# A nanobody against a Longimicrobium nucleotidyltransferase, side chain by side chain

The surface this nanobody covered was built around a helix, with a short strand and several loops close by. It offered small hydrophobic patches, charged side chains and exposed backbone. The target was a nucleotidyltransferase family protein from Longimicrobium sp., possibly just one domain of it. All the structures and binding effects here were computed, and none was measured.

Target sequence: MIVGIVLAAGLSRRMGEPKAFLRAGEGTFLDRVVHALGAACDRVIVVTGPDDQPAAHDIREAATRLGASVAINPDRGSPQLRSLQAGLAAVPPETRAVIACPVDIPDVTPDLALQLARVFSESGAPVVLPSRAGKHGHPVLFARSVFAELARTDLPEGARTVVHAHLGELREVPVDALPADVDTPADYRRWREAACPSG

Starting nanobody: QVQLVEYGGGSVQAGGYLRLSCVASGSFSSIFIMGWYRQAPGKERELVASILVNGSTYYADSVKGRFTISRDNAKNTVYLQMNSLKPEDTAVYYCAAKRLRGDPRYYWGQGTQVTVSS

Predicted complex (target, then binder):
């Protein structure tokens, strides 16, 4: 069993509106990330913030309508690792791996997630992730063998600490471009111009 | 338990069009995703297009702007309209469907041949 974890608990302070609901063609960022992970995974969990966080309730309702389940990161404003940990606590006990992706990465594709899952099924690697020009990106597959490491409270670089501990064992999926995050209105404008060039 | 049957394959000349359909039978409630994969001789099966329960779509770069996926939930049917066909589109096309609840396995059709001649 491979479980997808969508990290959607961010406050979106720099964007000024919920990133999960930014438009991406005919759908939203949430639609795209759940689509991509759902193609490769047996379950998808969307991690949201607590009820008093703006848009959290609406994100949970949208995730449920897509057929995903929901986990809550109760620690408002916490680092993204805390949301990953909330997702990990909610996976079924038979889970062999998770594929984690922030909701603000709209260029993640079903094909990329399927490639990560295939590489894991063939290799059993503790970490599988896309790479380009010496850089690593999202989504990231974490095998069950590293769940305890990800659950620690003393990770100075968050999930990257675990990735760096496994550099000799991880598997890379080469890509032409790493899926980029969209964090600010300027990022969103650039992303929209690239996705829909004038023409 | 669930069967998918493809229709509409065949031979056309380059620049032509075909419309594939895939009819689902059996218990098909709560389908998360339906889509089309293809496999050319000597190549790996690749995702061509997929559509979510809410109508959101994905297309491979090689077919963007030429192919359109749609679904009719009342008929349990997914369609692939293939325009401006190229010889590179020659493959066996497979319908696929999946849930995120209950049994999450992919269900596959038997495949339908599409041949595009120069």
């Amino acid at each position: 069993m491979i479980v997808g974890i969508v990290l959607a608990a961010g406050l979106s302070r720099r964007m000024g509106e919920p990133k999960a609901f930014l438009r991406a063609g005919e759908g939203t960022f949430l639609d795209r990330v759940v689509h991509a992970l759902g193609a490769a995974c047996d379950r998808v969990i969307v991690v949201t913030g607590p009820d008093d966080q703006p848009a959290a309730h609406d994100i949970r309702e949208a995730a449920t309508r897509l057929g995903a389940s929901v986990a809550i990161n109760p620690d408002r404003g916490s680092p993204q690792l805390r949301s990953l940990q909330a997702g990990l606590a909610a996976v079924p006990p038979e889970t062999r791996a998770v594929i984690a992706c922030p909701v603000d990465i709209p260029d993640v594709t079903p094909d990329l997630a399927l490639q990560l899952a295939r590489v894991f099924s063939e290799s059993g690697a503790p970490v599988v992730l896309p790479s380009r020009a010496g850089k690593h990106g999202h989504p990231v597959l974490f095998a069950r063998s590293v769940f305890a490491e990800l659950a620690r409270t003393d990770l100075p670089e968050g999930a990257r600490t675990v990735v760096h501990a496994h550099l000799g064992e991880l598997r890379e999926v080469p890509v032409d471009a790493l899926p980029a995050d969209v964090d600010t209105p300027a990022d969103y404008r650039r992303w929209r111009e690239a996705a829909c060039p004038s023409g | 338990q669930v069967q998918l049957v493809e229709y509409g394959g065949g031979s056309v000349q380059a620049g032509g069009y075909l419309r594939l359909s895939c009819v689902a039978s059996g218990s098909f409630s709560s389908i998360f995703i339906m889509g089309w994969y293809r496999q050319a001789p000597g190549k790996e099966r690749e995702l061509v297009a997929s559509i979510l329960v809410n109508g959101s779509t994905y297309y491979a770069d090689s077919v963007k702007g030429r192919f359109t996926i749609s679904r009719d939930n009342a008929k349990n049917t997914v369609y692939l309209q293939m325009n401006s066909l190229k010889p590179e589109d020659t493959a066996v096309y497979y319908c696929a469907a999946k849930r995120l609840r209950g049994d999450p396995r992919y269900y596959w059709g038997q495949g339908t041949q599409v041949t595009v001649s120069s």

Residues are numbered sequentially along each chain, without an antibody numbering scheme. In the starting model, the binder's CDR1 and CDR2 loops lay against the target helix running from Asp31 to Ala39, while CDR3 reached the helix's end and the strand beyond. A script chose the mutations, and each candidate was compared with its parent, the best design up to that point.

## 1. Val53→Gly

Under Val53→Gly in CDR2, the predicted interface became stronger. The valine had rested against the target's Leu66, whereas glycine made no consistent contact. Losing a contact does not explain a gain, though glycine may have let the loop turn more comfortably. This candidate became the parent.

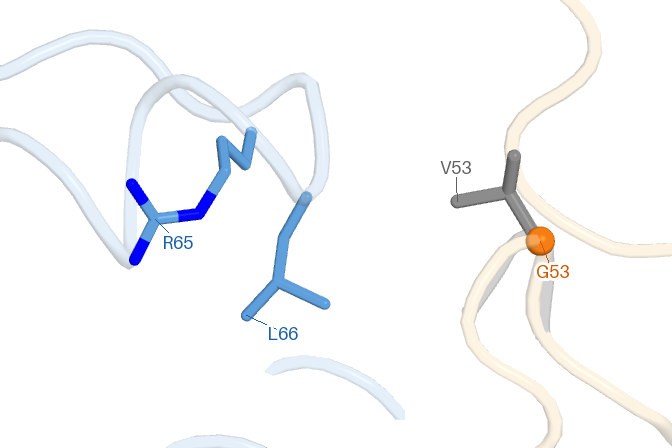
Val53→Gly near the target's Arg65 and Leu66, with the old side chain in gray, the new one in orange and target residues in blue. The close-ups each come from a single predicted structure, whose polar contacts are dashed; only those that persist from model to model count as bonds in the text.

## 2. Thr57→Val and Tyr58→Phe

Next came Thr57→Val and Tyr58→Phe in CDR2, and the predicted call was reduced binding. Position 57 only grazed the target's His35 either way. Phe58 kept the tyrosine's packing on the target's Thr109 and Pro110 and added Asp111. Each mutation removed a hydroxyl, which may have mattered near such polar neighbours, but the contacts showed no clear cause. The parent stayed.

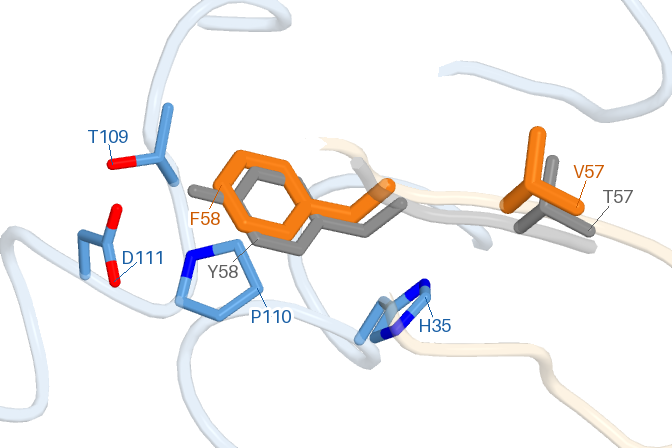
Thr57→Val and Tyr58→Phe beside the target's His35, Thr109, Pro110 and Asp111.

## 3. Arg101→Gly

With Arg101→Gly in CDR3, modelled binding deteriorated relative to the parent. Arginine had hydrogen-bonded to the backbone of the target's Thr64 and lain against Gly67. Glycine merely brushed the target's Asp42 and Arg43. The binder's Ile33 picked up the target's Gly38, but that apparently could not replace a long polar side chain, and the mutation was dropped.

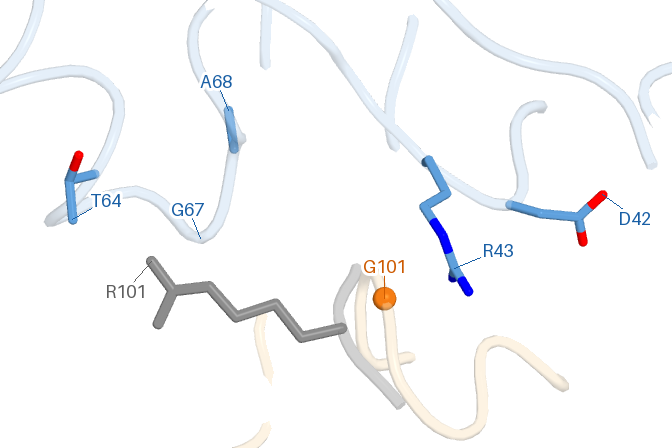
Arg101→Gly with the target's Asp42, Arg43, Thr64, Gly67 and Ala68.

## 4. Lys98→Ser

The Lys98→Ser change in CDR3 seemed to hurt predicted binding badly. Lysine had donated a hydrogen bond to the backbone of the target's Cys41, just past the helix, and with serine the nanobody could not be placed reliably. Free carbonyls at a helix end welcome a positive amine, and serine probably had neither the reach nor the charge. It was discarded.

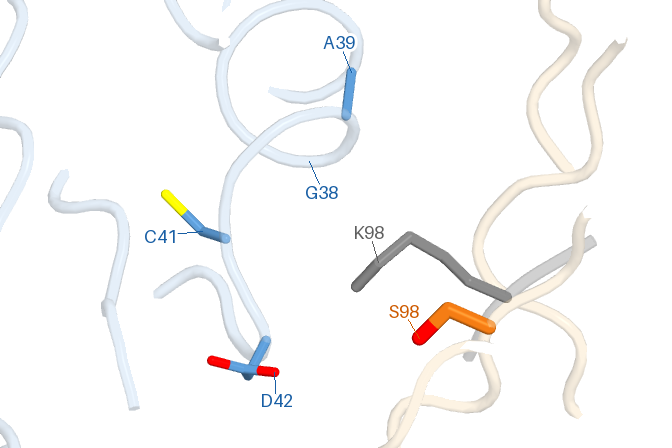
Lys98→Ser near the target's Gly38, Ala39, Cys41 and Asp42.

## 5. Gly102→Arg

Under Gly102→Arg in CDR3, the computed interface became much weaker. Glycine had hydrogen-bonded through its own backbone to the target's Arg43, while arginine found no lasting contact. A side chain here may have disturbed the loop's shape, and a positive charge near the target's arginine was unlikely to help. Glycine stayed.

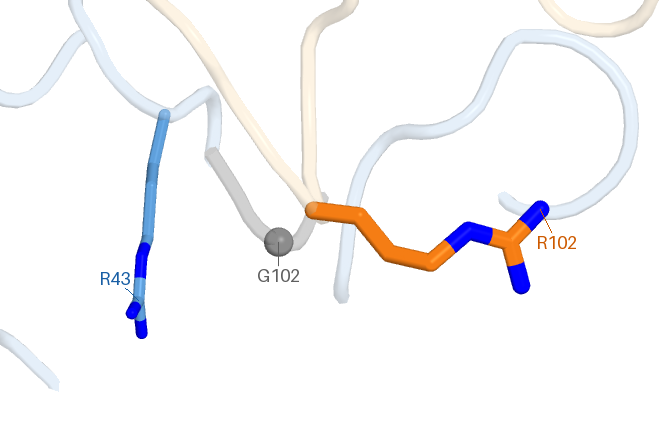
Gly102→Arg beside the target's Arg43.

## 6. Ile51→Val and Leu52→Phe

For Ile51→Val with Leu52→Phe in CDR2, the prediction was sharply reduced binding. Leu52 had packed against the target's His35, which Ile51 hardly reached, and the new pair gave no dependable model of the complex. A rigid ring may have been too large for the leucine's place, though the two mutations were not separated. Neither was kept.

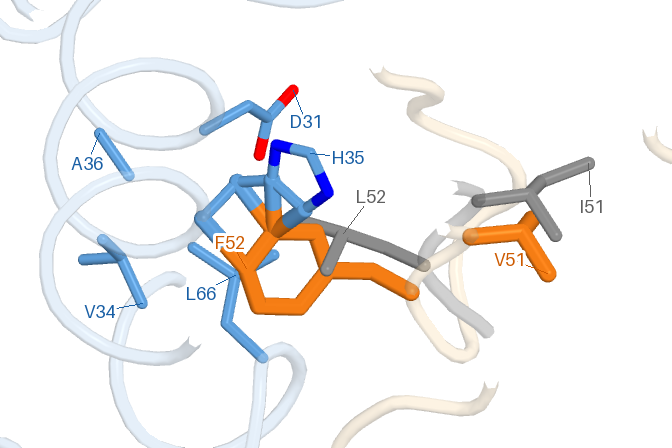
Ile51→Val and Leu52→Phe near the target's Asp31, Val34, His35 and Leu66.

## 7. Thr57→His and Leu100→Trp

Relative to the parent, predicted binding deteriorated with Thr57→His in CDR2 and Leu100→Trp in CDR3. His57 stayed peripheral, skimming the target's Glu26 and His35. Leu100 had nestled among the target's Gly38, Arg43, Val44 and Gly67, but tryptophan held only Gly67, and the binder's Arg101 lost its packing there. This suggested a hollow too small for an indole. The parent was retained.

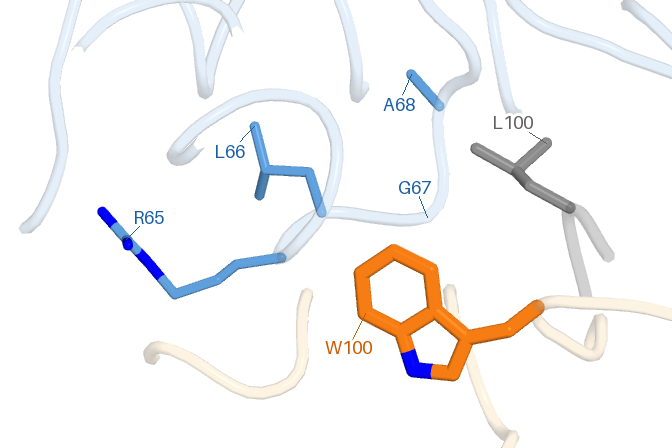
Leu100→Trp near the target's Arg65, Leu66, Gly67 and Ala68, with the old binder laid onto the new pose.

## 8. Tyr58→Asp and Leu100→Arg

Tyr58→Asp in CDR2 with Leu100→Arg in CDR3 appeared to hurt severely in the prediction. No convincing binding geometry emerged. Both mutations put charge where there had been packing, Tyr58 on the target's Thr109 and Pro110 and Leu100 in the hollow by its Val44. Charged groups are costly to strip of water, so either could have been responsible. Both were dropped.

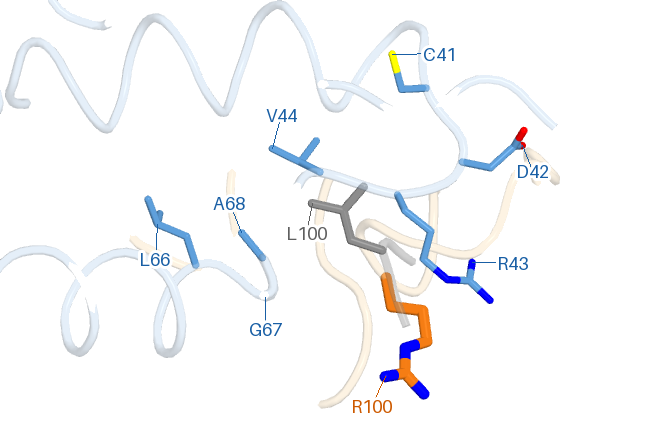
Leu100→Arg near the target's Arg43, Val44 and Gly67, with the variant laid onto the parent's pose.

## 9. Gly55→Asn and Gly102→Asn

Under Gly55→Asn in CDR2 and Gly102→Asn in CDR3, the modelled interface weakened greatly. Position 55 remained in faint contact with the target's Glu26. Asn102 lost glycine's backbone hydrogen bond to the target's Arg43, and the binder's Leu100 slipped off that residue too. The echo of candidate 5 hinted that position 102 disliked even a neutral side chain, though Asn55 may have contributed. Both glycines remained.

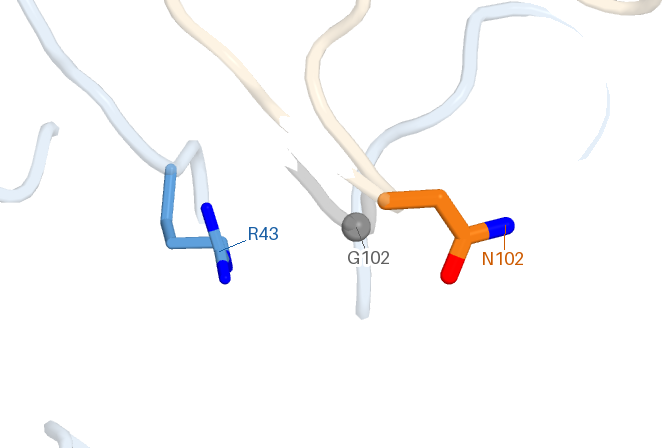
Gly102→Asn next to the target's Arg43.

## 10. Ser56→Thr and Pro104→Val

Then came Ser56→Thr in CDR2 and Pro104→Val in CDR3, and the predicted call was enhanced binding. Thr56 kept serine's light touch on the target's Asp31 and His35 and extended it to Gly27. Val104 packed on the target's Asp42 as proline had.

Elsewhere, the binder's Lys98 gained a hydrogen bond to the backbone of that Asp42, while its Glu44 came close to the like-charged Glu122 of the target. CDR3 may have settled better without proline, but neither mutation could be credited alone. Both entered the new parent.

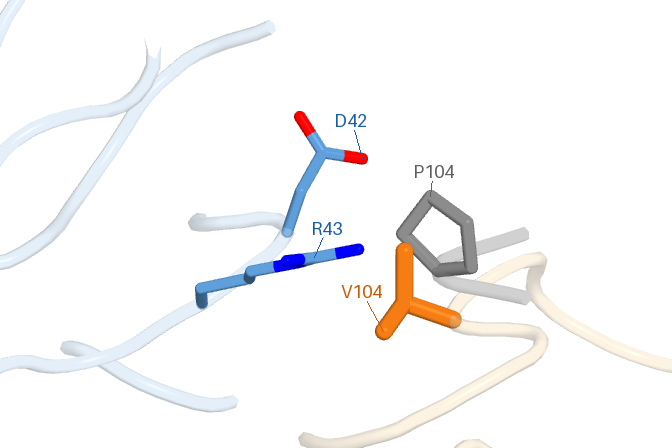
Pro104→Val against the target's Asp42 and Arg43.

## 11. Gly55→Asn and Thr56→Leu

With Gly55→Asn and Thr56→Leu in CDR2, computed binding fell far below the parent's. Asn55 again only skimmed the target's Glu26. Leucine pressed on the target's Asp31, Arg32 and His35, a polar setting for a greasy group. Meanwhile the binder's Lys98 lost its hydrogen bond to the target's Gly38, and Arg101 lost its packing on the target's Gly67. Extra bulk in CDR2 may have shifted the nanobody at CDR3's expense. The pair was discarded.

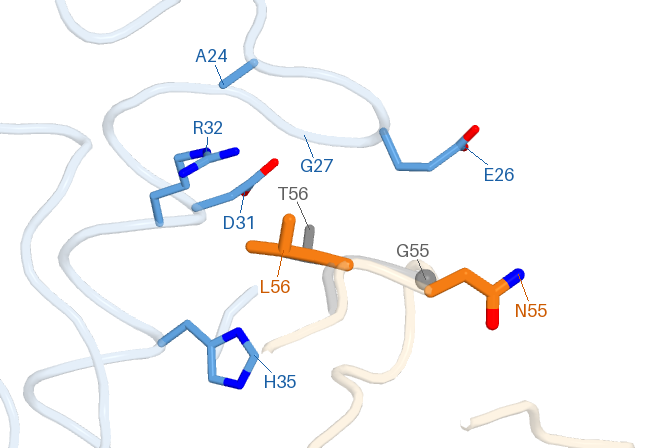
Gly55→Asn and Thr56→Leu near the target's Glu26, Asp31, Arg32 and His35.

## 12. Gly55→Ala and Tyr58→Trp

The Gly55→Ala and Tyr58→Trp changes in CDR2 seemed to hurt predicted binding. Alanine brushed the target's Gly27 and Asp31 as well as Glu26, and tryptophan covered the same target residues as tyrosine, Thr109 to Asp111.

Further away, the binder's Ile33, Leu52 and Thr56 gained packing. However, its Phe32 left the target's Gly38, and its framework residues Tyr37 and Leu47 left the target's Leu114 and Pro110. The added bulk may have tilted the nanobody, and the parent stayed.

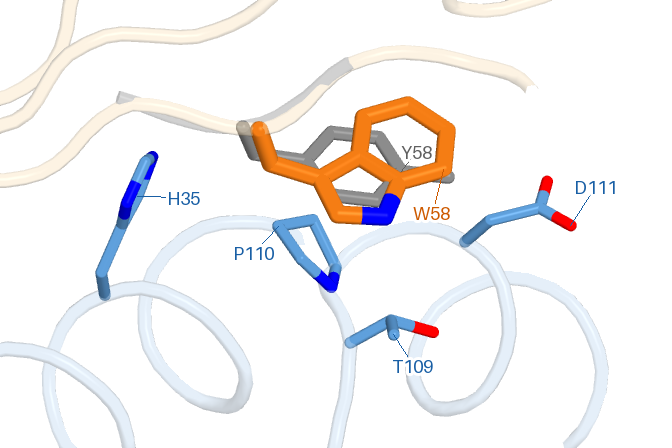
Tyr58→Trp with the target's His35, Thr109, Pro110 and Asp111.

## 13. Phe32→Arg and Ser50→Tyr

Under Phe32→Arg in CDR1 and Ser50→Tyr in CDR2, the predicted interface became far weaker. Phe32 had lain across the target's Val34, His35 and Gly38, and Ser50 had hydrogen-bonded to that histidine. The variant's position on the target was uncertain. Charge on a hydrophobic patch, or a ring in a serine-sized space, could each account for that. Neither went forward.

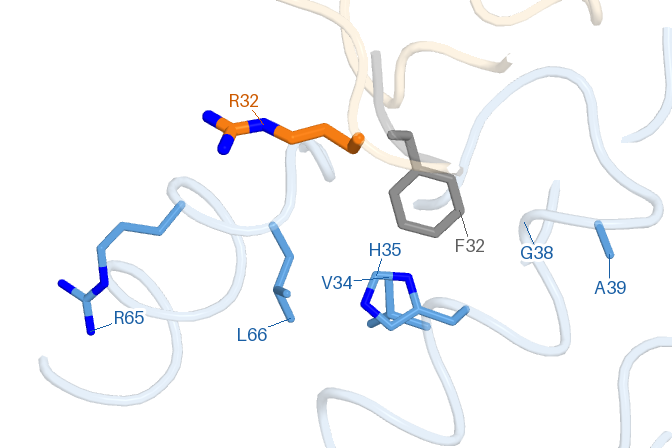
Phe32→Arg near the target's Val34, His35, Gly38 and Leu66.

## 14. Ile33→Leu and Arg101→Gln

For Ile33→Leu in CDR1 with Arg101→Gln in CDR3, the prediction was enhanced binding. Leucine kept isoleucine's packing on the target's Ala39 but gave up His35. In this parent, Arg101 had hydrogen-bonded to the backbone of the target's Gly67 and Ala68, and glutamine preserved the bond and the packing at Gly67. The binder's Lys98 lost its bond to the target's Asp42.

These losses did not explain the improvement, though they suggested that position 101 could do its job without a charge. This candidate became the parent.

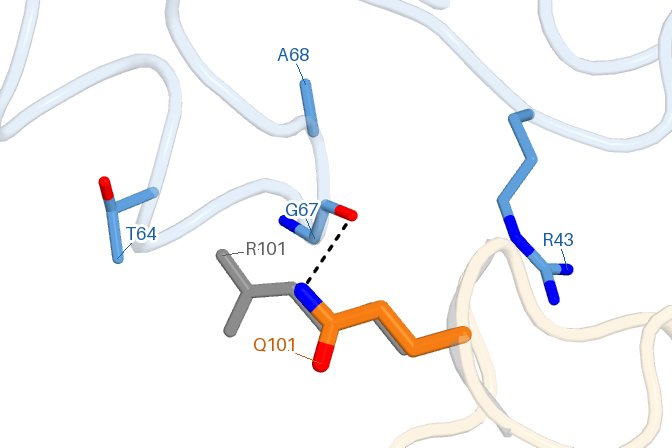
Arg101→Gln beside the target's Arg43, Thr64, Gly67 and Ala68.

## 15. Tyr58→Asn and Lys98→Pro

Relative to the parent, modelled binding deteriorated steeply with Tyr58→Asn in CDR2 and Lys98→Pro in CDR3. The complex had no trustworthy arrangement. Asparagine lacked the ring that had covered the target's Thr109 and Pro110, and proline could not supply lysine's hydrogen bonds to the target's Gly38 and Cys41 backbone. Candidate 4 suggested that losing the lysine might have been enough. Both mutations were dropped.

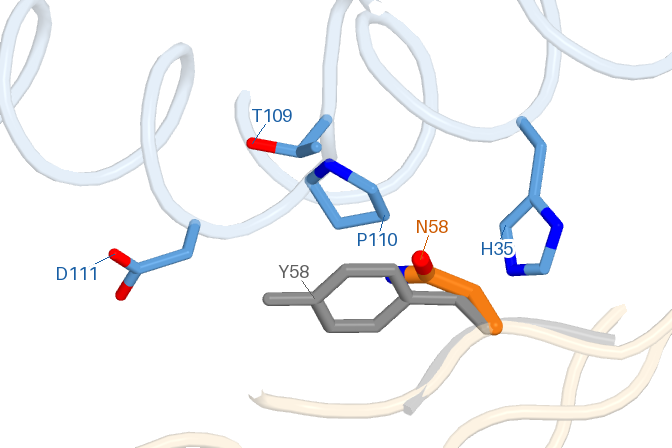
Tyr58→Asn near the target's Thr109, Pro110 and Asp111, with the variant laid onto the parent's pose.

## 16. Ser50→Gln and Arg99→Thr

Ser50→Gln in CDR2 with Arg99→Thr in CDR3 appeared to hurt predicted binding heavily. Again the nanobody could not be positioned with confidence. Arg99 had only grazed the target's Asp42, whereas Ser50 had hydrogen-bonded to its His35. As with tyrosine, a larger side chain at 50 may not have fitted, though the lost positive charge at 99 could also have mattered. The parent stayed.

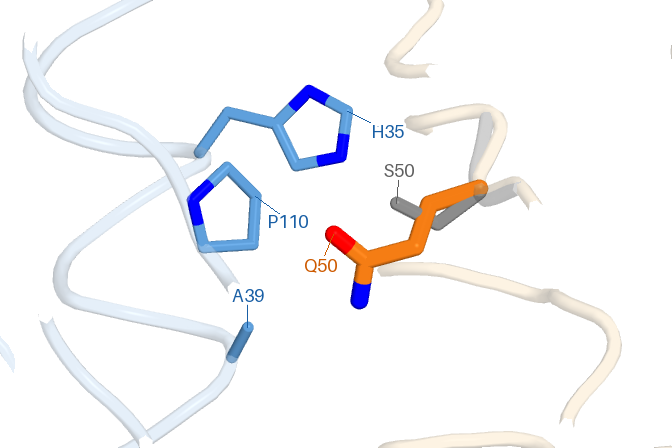
Ser50→Gln near the target's His35, Ala39 and Pro110, with the variant laid onto the parent's pose.

## 17. Thr57→Val and Leu100→Val

Under Thr57→Val in CDR2 and Leu100→Val in CDR3, the computed interface became much weaker. Position 57 still hardly met the target's His35. Val100 kept the target's Gly67 but lost Gly38 and Val44, probably because it was too short for the hollow.

The binder's Gln101 also let go of the target's Gly67, and its Tyr37 left the target's Leu114, despite new packing by the binder's Phe32 and Leu33. Val57 had appeared in an earlier setback, so it could share the blame. Neither mutation was kept.

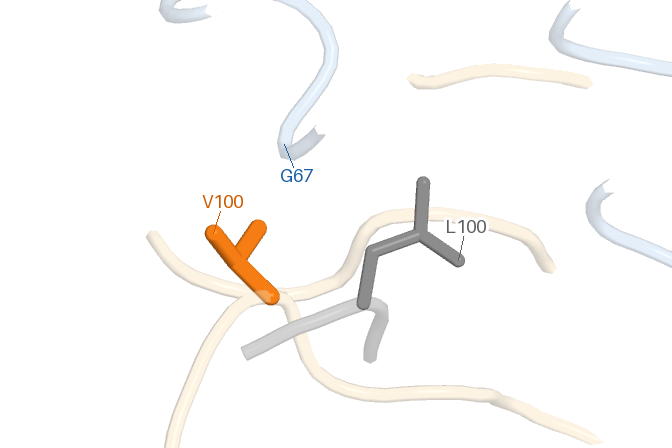
Leu100→Val beside the target's Gly67, with the old binder laid onto the new pose.

## 18. Val104→Tyr

For Val104→Tyr in CDR3, the predicted call was greatly reduced binding. Tyrosine packed on the target's Asp42 and Arg43 just as valine had. Yet the binder's Leu100 lost the target's Gly38, and Gln101 lost its hydrogen bond to the target's Gly67, although Leu33 regained the target's His35. The large ring may have pushed the rest of CDR3 out of place. Valine stayed.

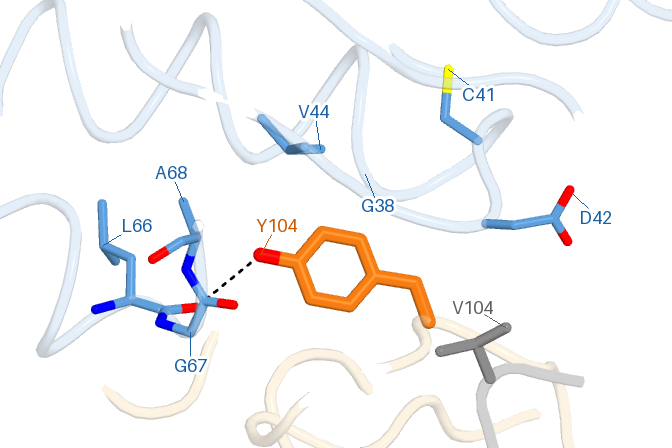
Val104→Tyr near the target's Gly38, Asp42, Val44 and Gly67.

## The final design

The best design was candidate 14, carrying Ile33→Leu, Val53→Gly, Ser56→Thr, Arg101→Gln and Pro104→Val. Its predicted binding was far better than the starting nanobody's, and its interface was modelled with confidence.

Final nanobody: QVQLVEYGGGSVQAGGYLRLSCVASGSFSSIFLMGWYRQAPGKERELVASILGNGTTYYADSVKGRFTISRDNAKNTVYLQMNSLKPEDTAVYYCAAKRLQGDVRYYWGQGTQVTVSS

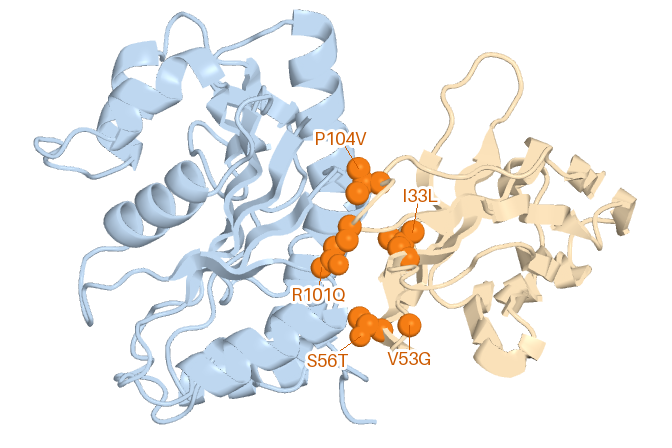
The final complex, with the target in pale blue, the binder in pale orange and the side chains that differ from the start as orange spheres.

## What this target wants from a binder

Along the target's helix, the predictions favored hydrophobic packing mixed with compact hydrogen-bonding groups. The binder's Phe32 covered the target's Val34 and Gly38, Leu33 met Ala39, and Leu52 lay on His35. The binder's Ser50 and Asn54 hydrogen-bonded to the target's His35 and Asp31.

In CDR3, they favored polar groups that reached exposed target backbone: Lys98 to Gly38 and Cys41, Gln101 to Gly67, and Tyr106 to Ala39. The preferred shapes were leucine at 100 for the hollow by the target's Val44, glycine at 102, and a compact valine at 104.

On the other flank, the models preferred the binder's Tyr58 over the target's Thr109 and Pro110. Framework residues Tyr37 and Leu47 packed on the target's Leu114, and Glu44 formed a salt bridge with its Arg118. In the CDR2 turn, small residues did best: glycine at 53 and 55, and threonine at 56.

The clearest things to avoid, each seen in a single mutation, were shortening Lys98, stripping the side chain from 101, putting arginine at 102 and placing a large ring at 104. Paired mutations also argued, less directly, against enlarging Ser50, resizing Leu100 or putting charge on the packing positions. Added contact was no guarantee of better predicted binding, especially when CDR3 lost its hold on the target's backbone.